# Design review: an antibody Fv against a plasmid stabilization protein

The target was a plasmid stabilization protein from the Patescibacteria group: MQIDPDVFKTLRKIPRYDAEALLAVVRLLPADPYFGDIQKMKGEENTWRRRVGAYRIFYKIKVAEKVLLVFRVERRTSKMY

The starting Fv: VH: QVQLQESGPGLVKPSETLSLTCTVSGFSVNDYELHWVRQAPGKGLEWLGVIQDDGDTKYNTPFTSRLTISVDTSKNQFSLKLSSVTAADTAVYYCARVDFIEFDHWGQGTLVTVSS VL: EIVLTQSPDFQSVTPKEKVTITCRASQSVGLLLHWYQQKPDQSPKLLIKHASTLQSGIPSRFSGSGSGTDFTLTINSLEAEDAATYYCQQPLDKPVTFGQGTKLEIK

A model of the two together, with the target as the first chain:
Amino acid sequence: MQIDPDVFKTLRKIPRYDAEALLAVVRLLPADPYFGDIQKMKGEENTWRRRVGAYRIFYKIKVAEKVLLVFRVERRTSKMY
Amino acid sequence: QVQLQESGPGLVKPSETLSLTCTVSGFSVNDYELHWVRQAPGKGLEWLGVIQDDGDTKYNTPFTSRLTISVDTSKNQFSLKLSSVTAADTAVYYCARVDFIEFDHWGQGTLVTVSS
Amino acid sequence: EIVLTQSPDFQSVTPKEKVTITCRASQSVGLLLHWYQQKPDQSPKLLIKHASTLQSGIPSRFSGSGSGTDFTLTINSLEAEDAATYYCQQPLDKPVTFGQGTKLEIK
Repeated sequence: MQIDPDVFKTLRKIPRYDAEALLAVVRLLPADPYFGDIQKMKGEENTWRRRVGAYRIFYKIKVAEKVLLVFRVERRTSKMY
Repeated sequence: QVQLQESGPGLVKPSETLSLTCTVSGFSVNDYELHWVRQAPGKGLEWLGVIQDDGDTKYNTPFTSRLTISVDTSKNQFSLKLSSVTAADTAVYYCARVDFIEFDHWGQGTLVTVSS
Repeated sequence: EIVLTQSPDFQSVTPKEKVTITCRASQSVGLLLHWYQQKPDQSPKLLIKHASTLQSGIPSRFSGSGSGTDFTLTINSLEAEDAATYYCQQPLDKPVTFGQGTKLEIK
């Protein structure tokens, strides 16, 4: 599993314990990337979005390389922390 | 102050539709996951379903054919309708909010009795 | 569906004793386990989030531990006001599920 540095930048902007809980979900992705509240992204090769409360985790599965790349985390609402 | 308050009839006849409203204040219904949870007398907590912050709904498996959760943005309310009720649907009904992933605020709960 | 099994179902305890309640998940939930307290005729109240993070306003005698499938709620010096039913809950997947509850009574 690879994590884009921009994900860590986002995680630093939210409460520490919520960031730790989000990372716990990210760490579960390689064992079962199709588990939970997920949606496949249209027009992108093997790219997925997983909902975790108000947050969305975006990841790409590169089967041939055996790589799961987490490349974005977003808060769906405009609520500020 | 964040508040949630359930309202609706306390008595519903068998085979009819149970209808409840949760009125919220201190936040917008569009910004949070909004859940219904019930508790039969002397029993544990049972999750019924959620309306998510994008309007998508998910229902617990036993209720998929009978349950509707909806939101009224203009009134800052969300609601539950449970059709074809029986005595097994007698419970205290809670509305609850999820900010991140935990239920951080609960309504006071309202008892609904299903009886002839 | 992720099943949560609590132990014990019921415990009668003496004030100032240490109380331990366990919750076992049917599959790994990582750190995503919450504990709620429900006193008679009240709505549930969040105690512990993310397995071990104490919610603001909750007394420090409450603590949580565990990860994966095995979790523990501890009350280090039980007080009379802690007589309640305690529930674990997982938010990882829908349907959201609760443990069956653990009722604590004071001797």

Numbering is sequential along each chain. Antibody residues are marked heavy or light, and all others belong to the target.

The site included a helix running from Tyr17 to Leu28 and a loop bearing Phe35, both met mainly by the light chain. The heavy chain faced Val52, Tyr55 and a basic patch formed by Arg51, Arg56, Arg75 and Arg76. All structures and rankings here were computed, with no experimental measurement behind them. Each design was built on and compared with the current lead, initially the starting Fv.

## The heavy loops and the neighboring helix

Design 1 combined heavy K58H and heavy F100L. The lysine had formed a salt bridge with Asp37, while the phenylalanine, in CDR-H3, had nestled among Asp18, Leu22, Val52 and Tyr55. The pair ranked far lower, and no reliable complex could be modelled. Losing either the charge pair or the aromatic ring could have been responsible.

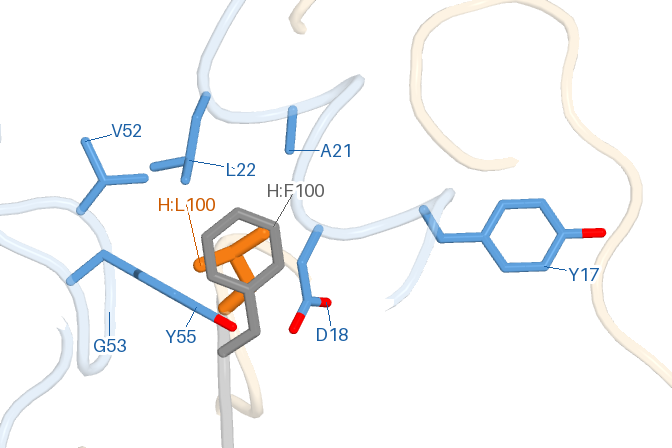
Heavy F100L is shown with the old side chain in gray, the new one in orange and target residues, including Asp18, Leu22, Val52 and Tyr55, in blue. The close-ups each come from a single predicted structure, whose polar contacts are dashed; only those that persist from model to model count as bonds in the text.

Design 2, light L31V, shortened a CDR-L1 leucine that had rested against Ala24. The ranking hardly moved, and the mutation was not kept. Valine only grazed Ala24, but light Leu32 shifted its contact from Val25 to Ala24, perhaps compensating.

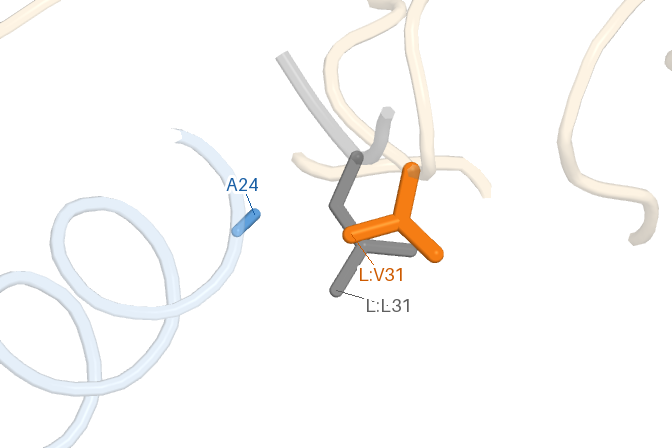
Light L31V is shown beside target Ala24.

Design 3 made heavy I101T in CDR-H3, where isoleucine had leaned on Val52. It ranked higher and became the current lead. Threonine kept that contact, while light Leu31 replaced light Leu32 against Ala21 and light His50 lost its contacts with Tyr17 and Asp18. A smaller side chain may have fitted more easily, though these mixed changes did not clearly explain the gain.

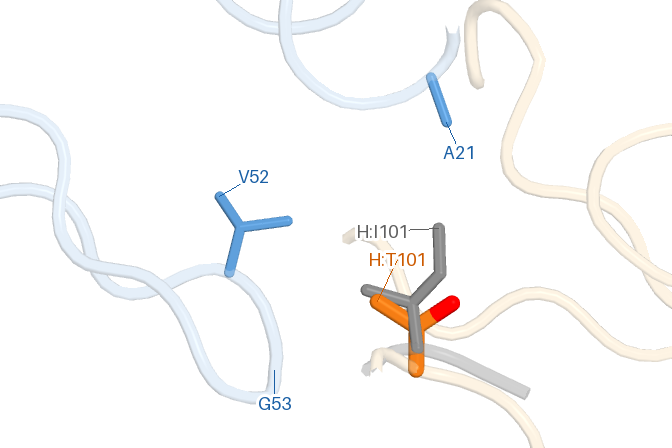
Heavy I101T is shown with target Ala21, Val52 and Gly53.

Design 4 introduced heavy F100H. Besides its side-chain contacts around Leu22 and Tyr55, the phenylalanine had made a backbone hydrogen bond with Ala54. This design ranked far below the current lead and gave no dependable binding geometry. Histidine is aromatic but smaller and more polar, probably a poor match for this largely hydrophobic pocket.

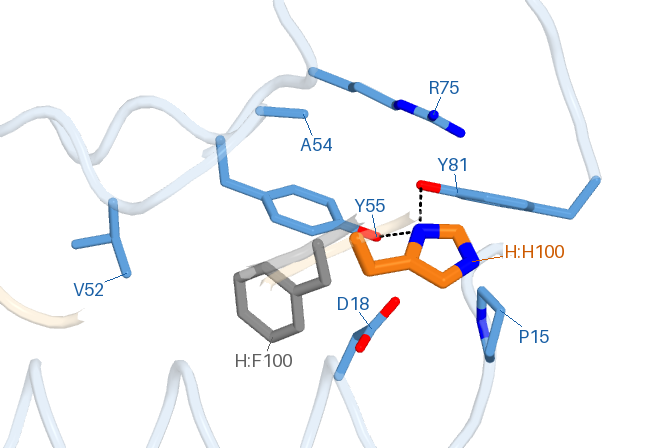
Heavy F100H appears among target residues including Asp18, Val52, Ala54 and Tyr55.

In design 5, heavy Y32S replaced a CDR-H1 tyrosine that had only brushed Arg76 and Lys79. It ranked about level, leaving the current lead in place. Serine made no lasting target contact, which suggested that the ring had contributed little.

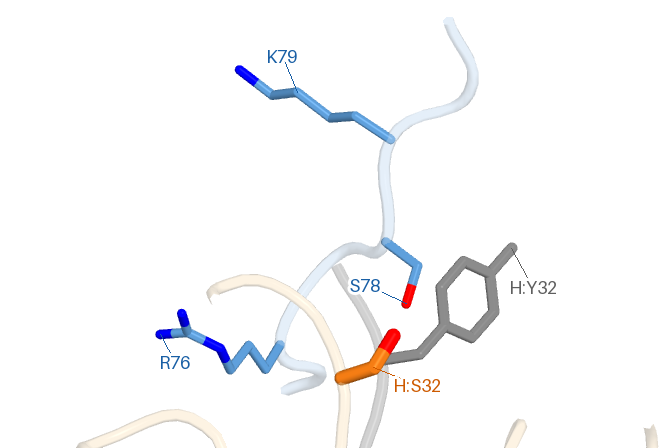
Heavy Y32S is shown near target Arg76, Ser78 and Lys79.

Design 6 carried heavy Q52G in CDR-H2, where glutamine had lain against Arg51 and hydrogen-bonded to it. It ranked lower. Glycine scarcely reached Arg51, and heavy Phe100 and light Leu92 lost touch with Val52 and Phe35, respectively. New salt bridges elsewhere apparently could not replace a polar side chain that helped seat the Fv.

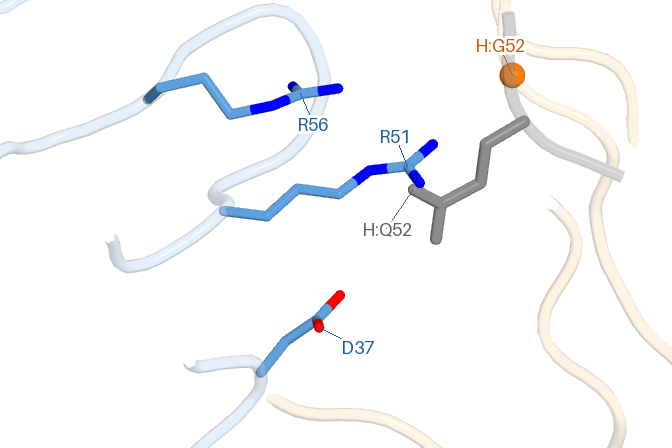
Heavy Q52G is shown with target Asp37, Arg51 and Arg56.

## The light chain along the helix

Design 7 placed light T53K in CDR-L2, at a threonine that had contacted Tyr17. It ranked higher and took over as the current lead. Lysine also lay against Tyr17, while heavy Asp53 lost its salt bridge to Arg56. The longer side chain may have covered the ring better, or its charge may have suited the nearby acidic helix residues, although it formed no salt bridge.

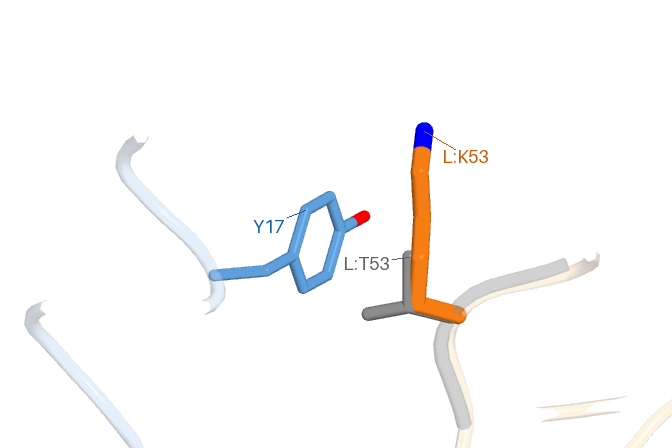
Light T53K is shown beside target Tyr17.

Design 8, light L31I, changed a leucine that by then spanned Glu20, Ala21 and Ala24. A lower ranking followed. Isoleucine held Glu20 and Ala21 but lost Ala24, and heavy Thr101 came away from Val52. Branching near the backbone may have spoiled the fit, but the similarly branched valine had been tolerated in the starting Fv, so size or context probably mattered too.

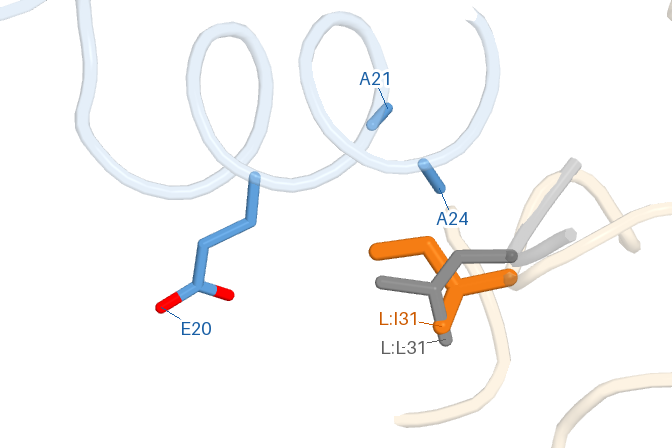
Light L31I appears with target Glu20, Ala21 and Ala24.

Design 9 made light S52V at a serine on the fringe of Tyr17. Its rank was essentially unchanged, and it was not carried forward. Valine made fuller contact with the ring, but extra hydrophobic surface at this edge seemed to add little.

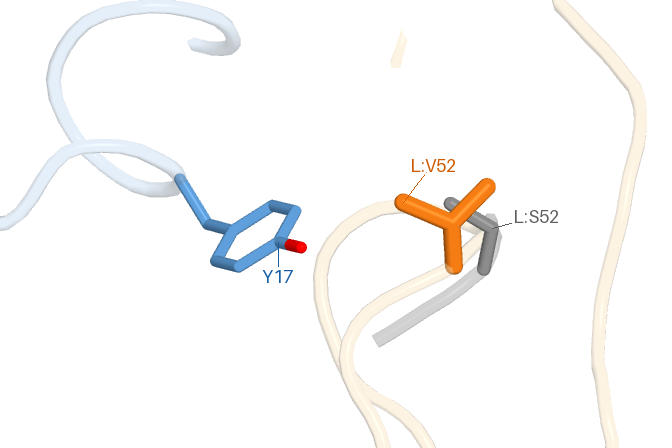
Light S52V is shown next to target Tyr17.

## CDR-H1 and CDR-L1

In design 10, heavy D31G removed an aspartate that had lightly touched Ser78. The design ranked alongside the current lead, which stayed. Glycine had only glancing contact with Thr77, and heavy Asp53 regained its salt bridge to Arg56. The side chain of heavy Asp31 thus appeared dispensable.

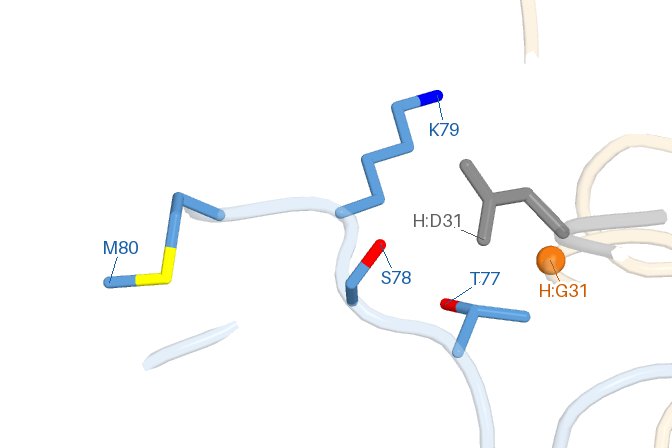
Heavy D31G is shown near target Thr77, Ser78, Lys79 and Met80.

Design 11 paired heavy N30S with light G30A. The asparagine had made no persistent target contact, and the glycine had skimmed Ala24 and Leu28. There was no appreciable change in rank, so the pair was not adopted. Serine also stayed clear of the target, while alanine settled against Ala24 and Leu28, and heavy Asp53 gained salt bridges to Arg51 and Arg56. Added contacts alone were evidently not enough.

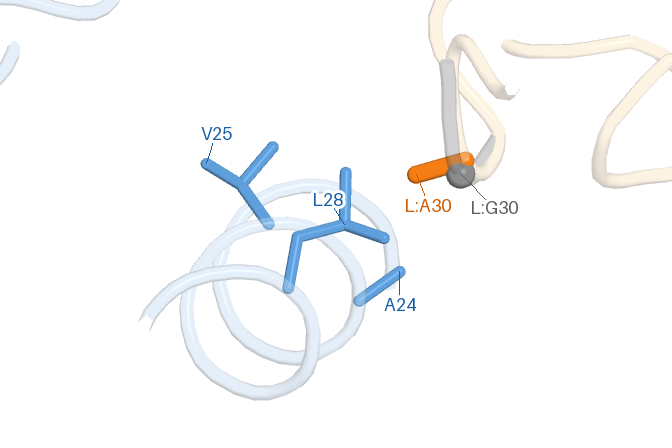
Light G30A is shown with target Ala24, Val25 and Leu28.

Design 12 introduced light L32Y where leucine had sat against Val25. It ranked far lower, and the Fv could not be placed on the target with confidence. Tyrosine's rigid ring and polar hydroxyl probably did not fit so close to the helix.

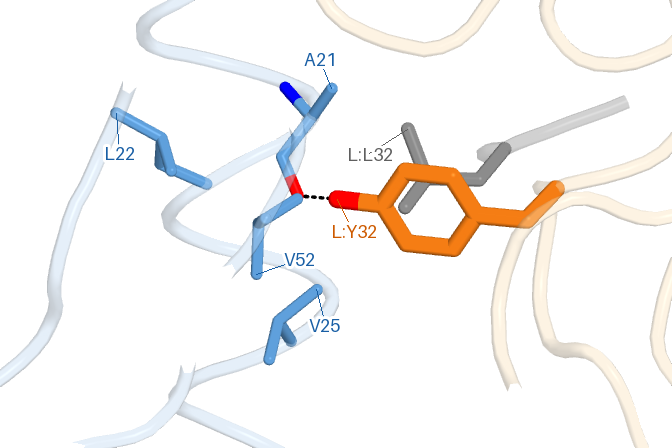
Light L32Y appears with target Ala21, Leu22, Val25 and Val52.

## The CDR3 loops and the surface around Val25 and Val52

Design 13 applied heavy F100H to the current lead, now carrying light Lys53. The phenylalanine had still occupied the pocket of Asp18, Leu22, Val52 and Tyr55. Once again the mutation ranked far lower. This time histidine was modelled in place, touching Pro15 and hydrogen-bonding to Asp18 and Tyr55, but without the Leu22 and Val52 contacts. Polar bonds seemed a poor exchange for hydrophobic burial.

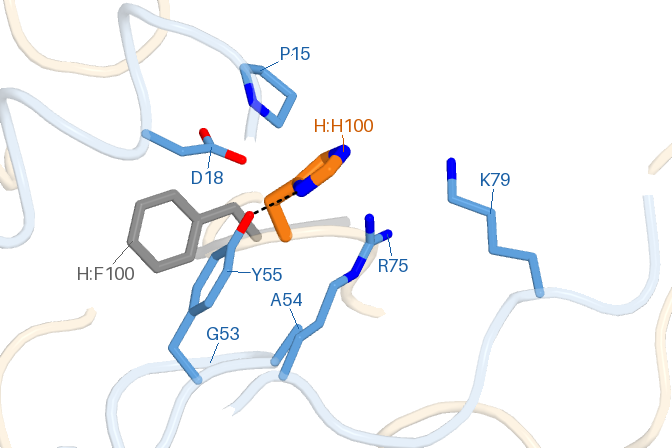
Heavy F100H is shown with target residues including Pro15, Asp18, Ala54 and Tyr55.

Design 14 combined light G30A with light P91G. The glycine had been in marginal contact with Ala24 and Leu28, and the CDR-L3 proline had had no stable target partner. Together they ranked far higher, giving a new current lead. Light Ala30 met Ala24 and Val25, light Gly91 just reached Val52, and heavy Asp53 recovered its bridge to Arg56. Since light G30A had brought no gain alongside heavy N30S, removing the proline may have let the loops settle better. Light P91G was never tested alone, however, so the credit stayed with the pair.

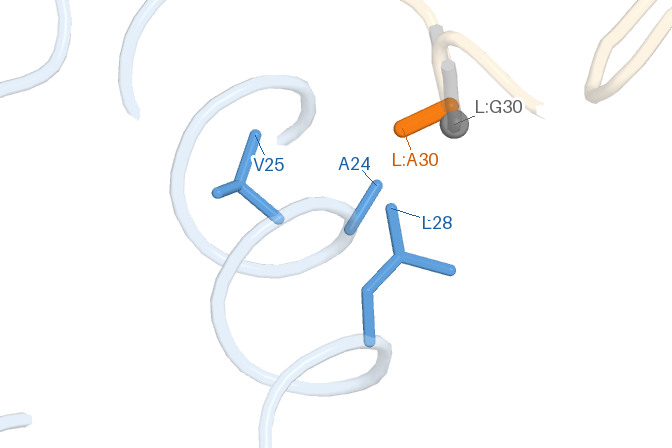
Light G30A is shown facing target Ala24, Val25 and Leu28.

Design 15, light L92W, enlarged a leucine that had lain between Val25 and Phe35. It ranked far below the current lead. Tryptophan kept those partners and added Leu28 and Arg50, but light Ala30 lost Val25 and heavy Phe100 lost its backbone bond to Ala54. The bulky ring may have levered other loops out of position.

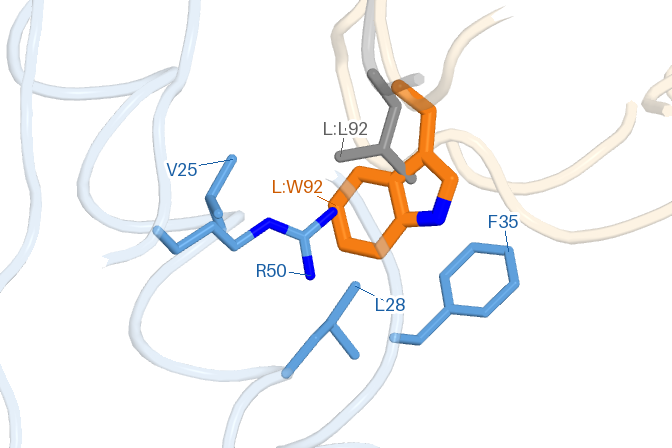
Light L92W appears with target Val25, Leu28, Phe35 and Arg50.

Design 16 made light A30L, at the alanine adjoining Ala24 and Val25. The result ranked far lower. Leucine extended to Leu28, but light Leu31 lost Ala21 and Ala24, and light Leu32 moved from Val25 to Ala21. The larger side chain probably displaced its neighbors along the helix.

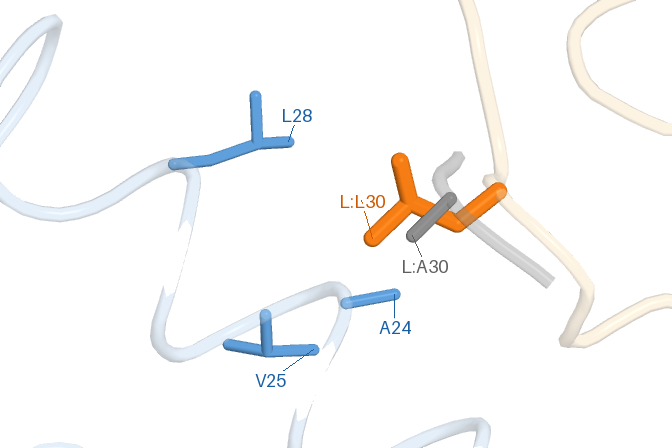
Light A30L is shown with target Ala24, Val25 and Leu28.

In design 17, heavy T101L replaced the threonine touching Val52. This too ranked far lower. Leucine still met Val52, but the backbone bond of heavy Phe100 switched from Ala54 to Gly53, and CDR-L1 lost contacts with Ala21 and Val25. Together with threonine's advantage over isoleucine, this suggested limited room at the position.

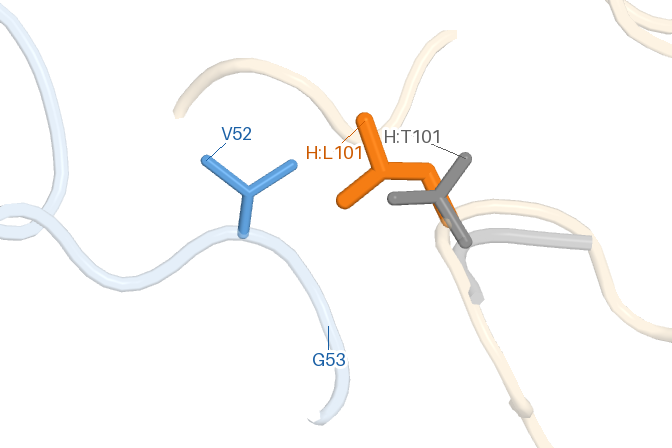
Heavy T101L is shown beside target Val52 and Gly53.

## The whole interface

Design 14 was the best overall, ranking far higher than the start with a confidently predicted interface. It carried heavy I101T and light G30A, T53K and P91G.

Its sequence: VH: QVQLQESGPGLVKPSETLSLTCTVSGFSVNDYELHWVRQAPGKGLEWLGVIQDDGDTKYNTPFTSRLTISVDTSKNQFSLKLSSVTAADTAVYYCARVDFTEFDHWGQGTLVTVSS VL: EIVLTQSPDFQSVTPKEKVTITCRASQSVALLLHWYQQKPDQSPKLLIKHASKLQSGIPSRFSGSGSGTDFTLTINSLEAEDAATYYCQQGLDKPVTFGQGTKLEIK

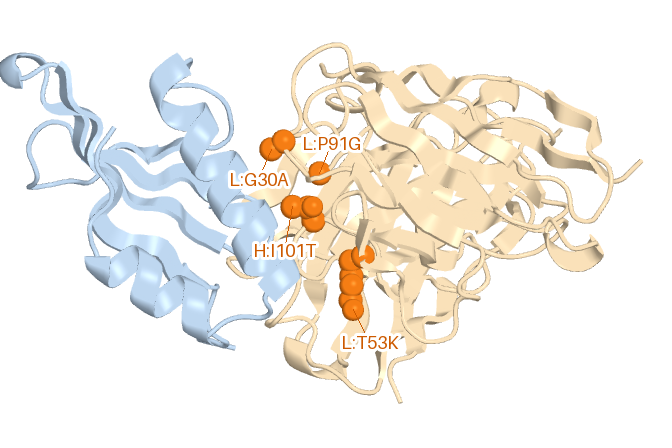
The final complex is shown with the target in pale blue, the Fv in pale orange and side chains that differ from the start as orange spheres.

The predictions favored a closely fitted hydrophobic center, with heavy Phe100 among Leu22, Val52 and Tyr55 and a compact threonine at heavy 101. Leucines at light 31, 32 and 92 suited the helix and Phe35, and alanine at light 30 did best together with glycine at light 91. Around that center, they favored light Lys53 against Tyr17 and heavy Gln52 hydrogen-bonded to Arg51. Heavy Asp53, Asp54 and Asp99 paired with the basic patch in the model, though they were never varied, while heavy 31, heavy 32 and light 52 tolerated the mutations tried.

The predictions argued against histidine at heavy 100, glycine at heavy 52, isoleucine at light 31, and bulkier replacements at heavy 101 or light 30, 32 and 92. On this target, preserving the fit of neighboring loops appeared to matter more for predicted binding than reaching additional residues.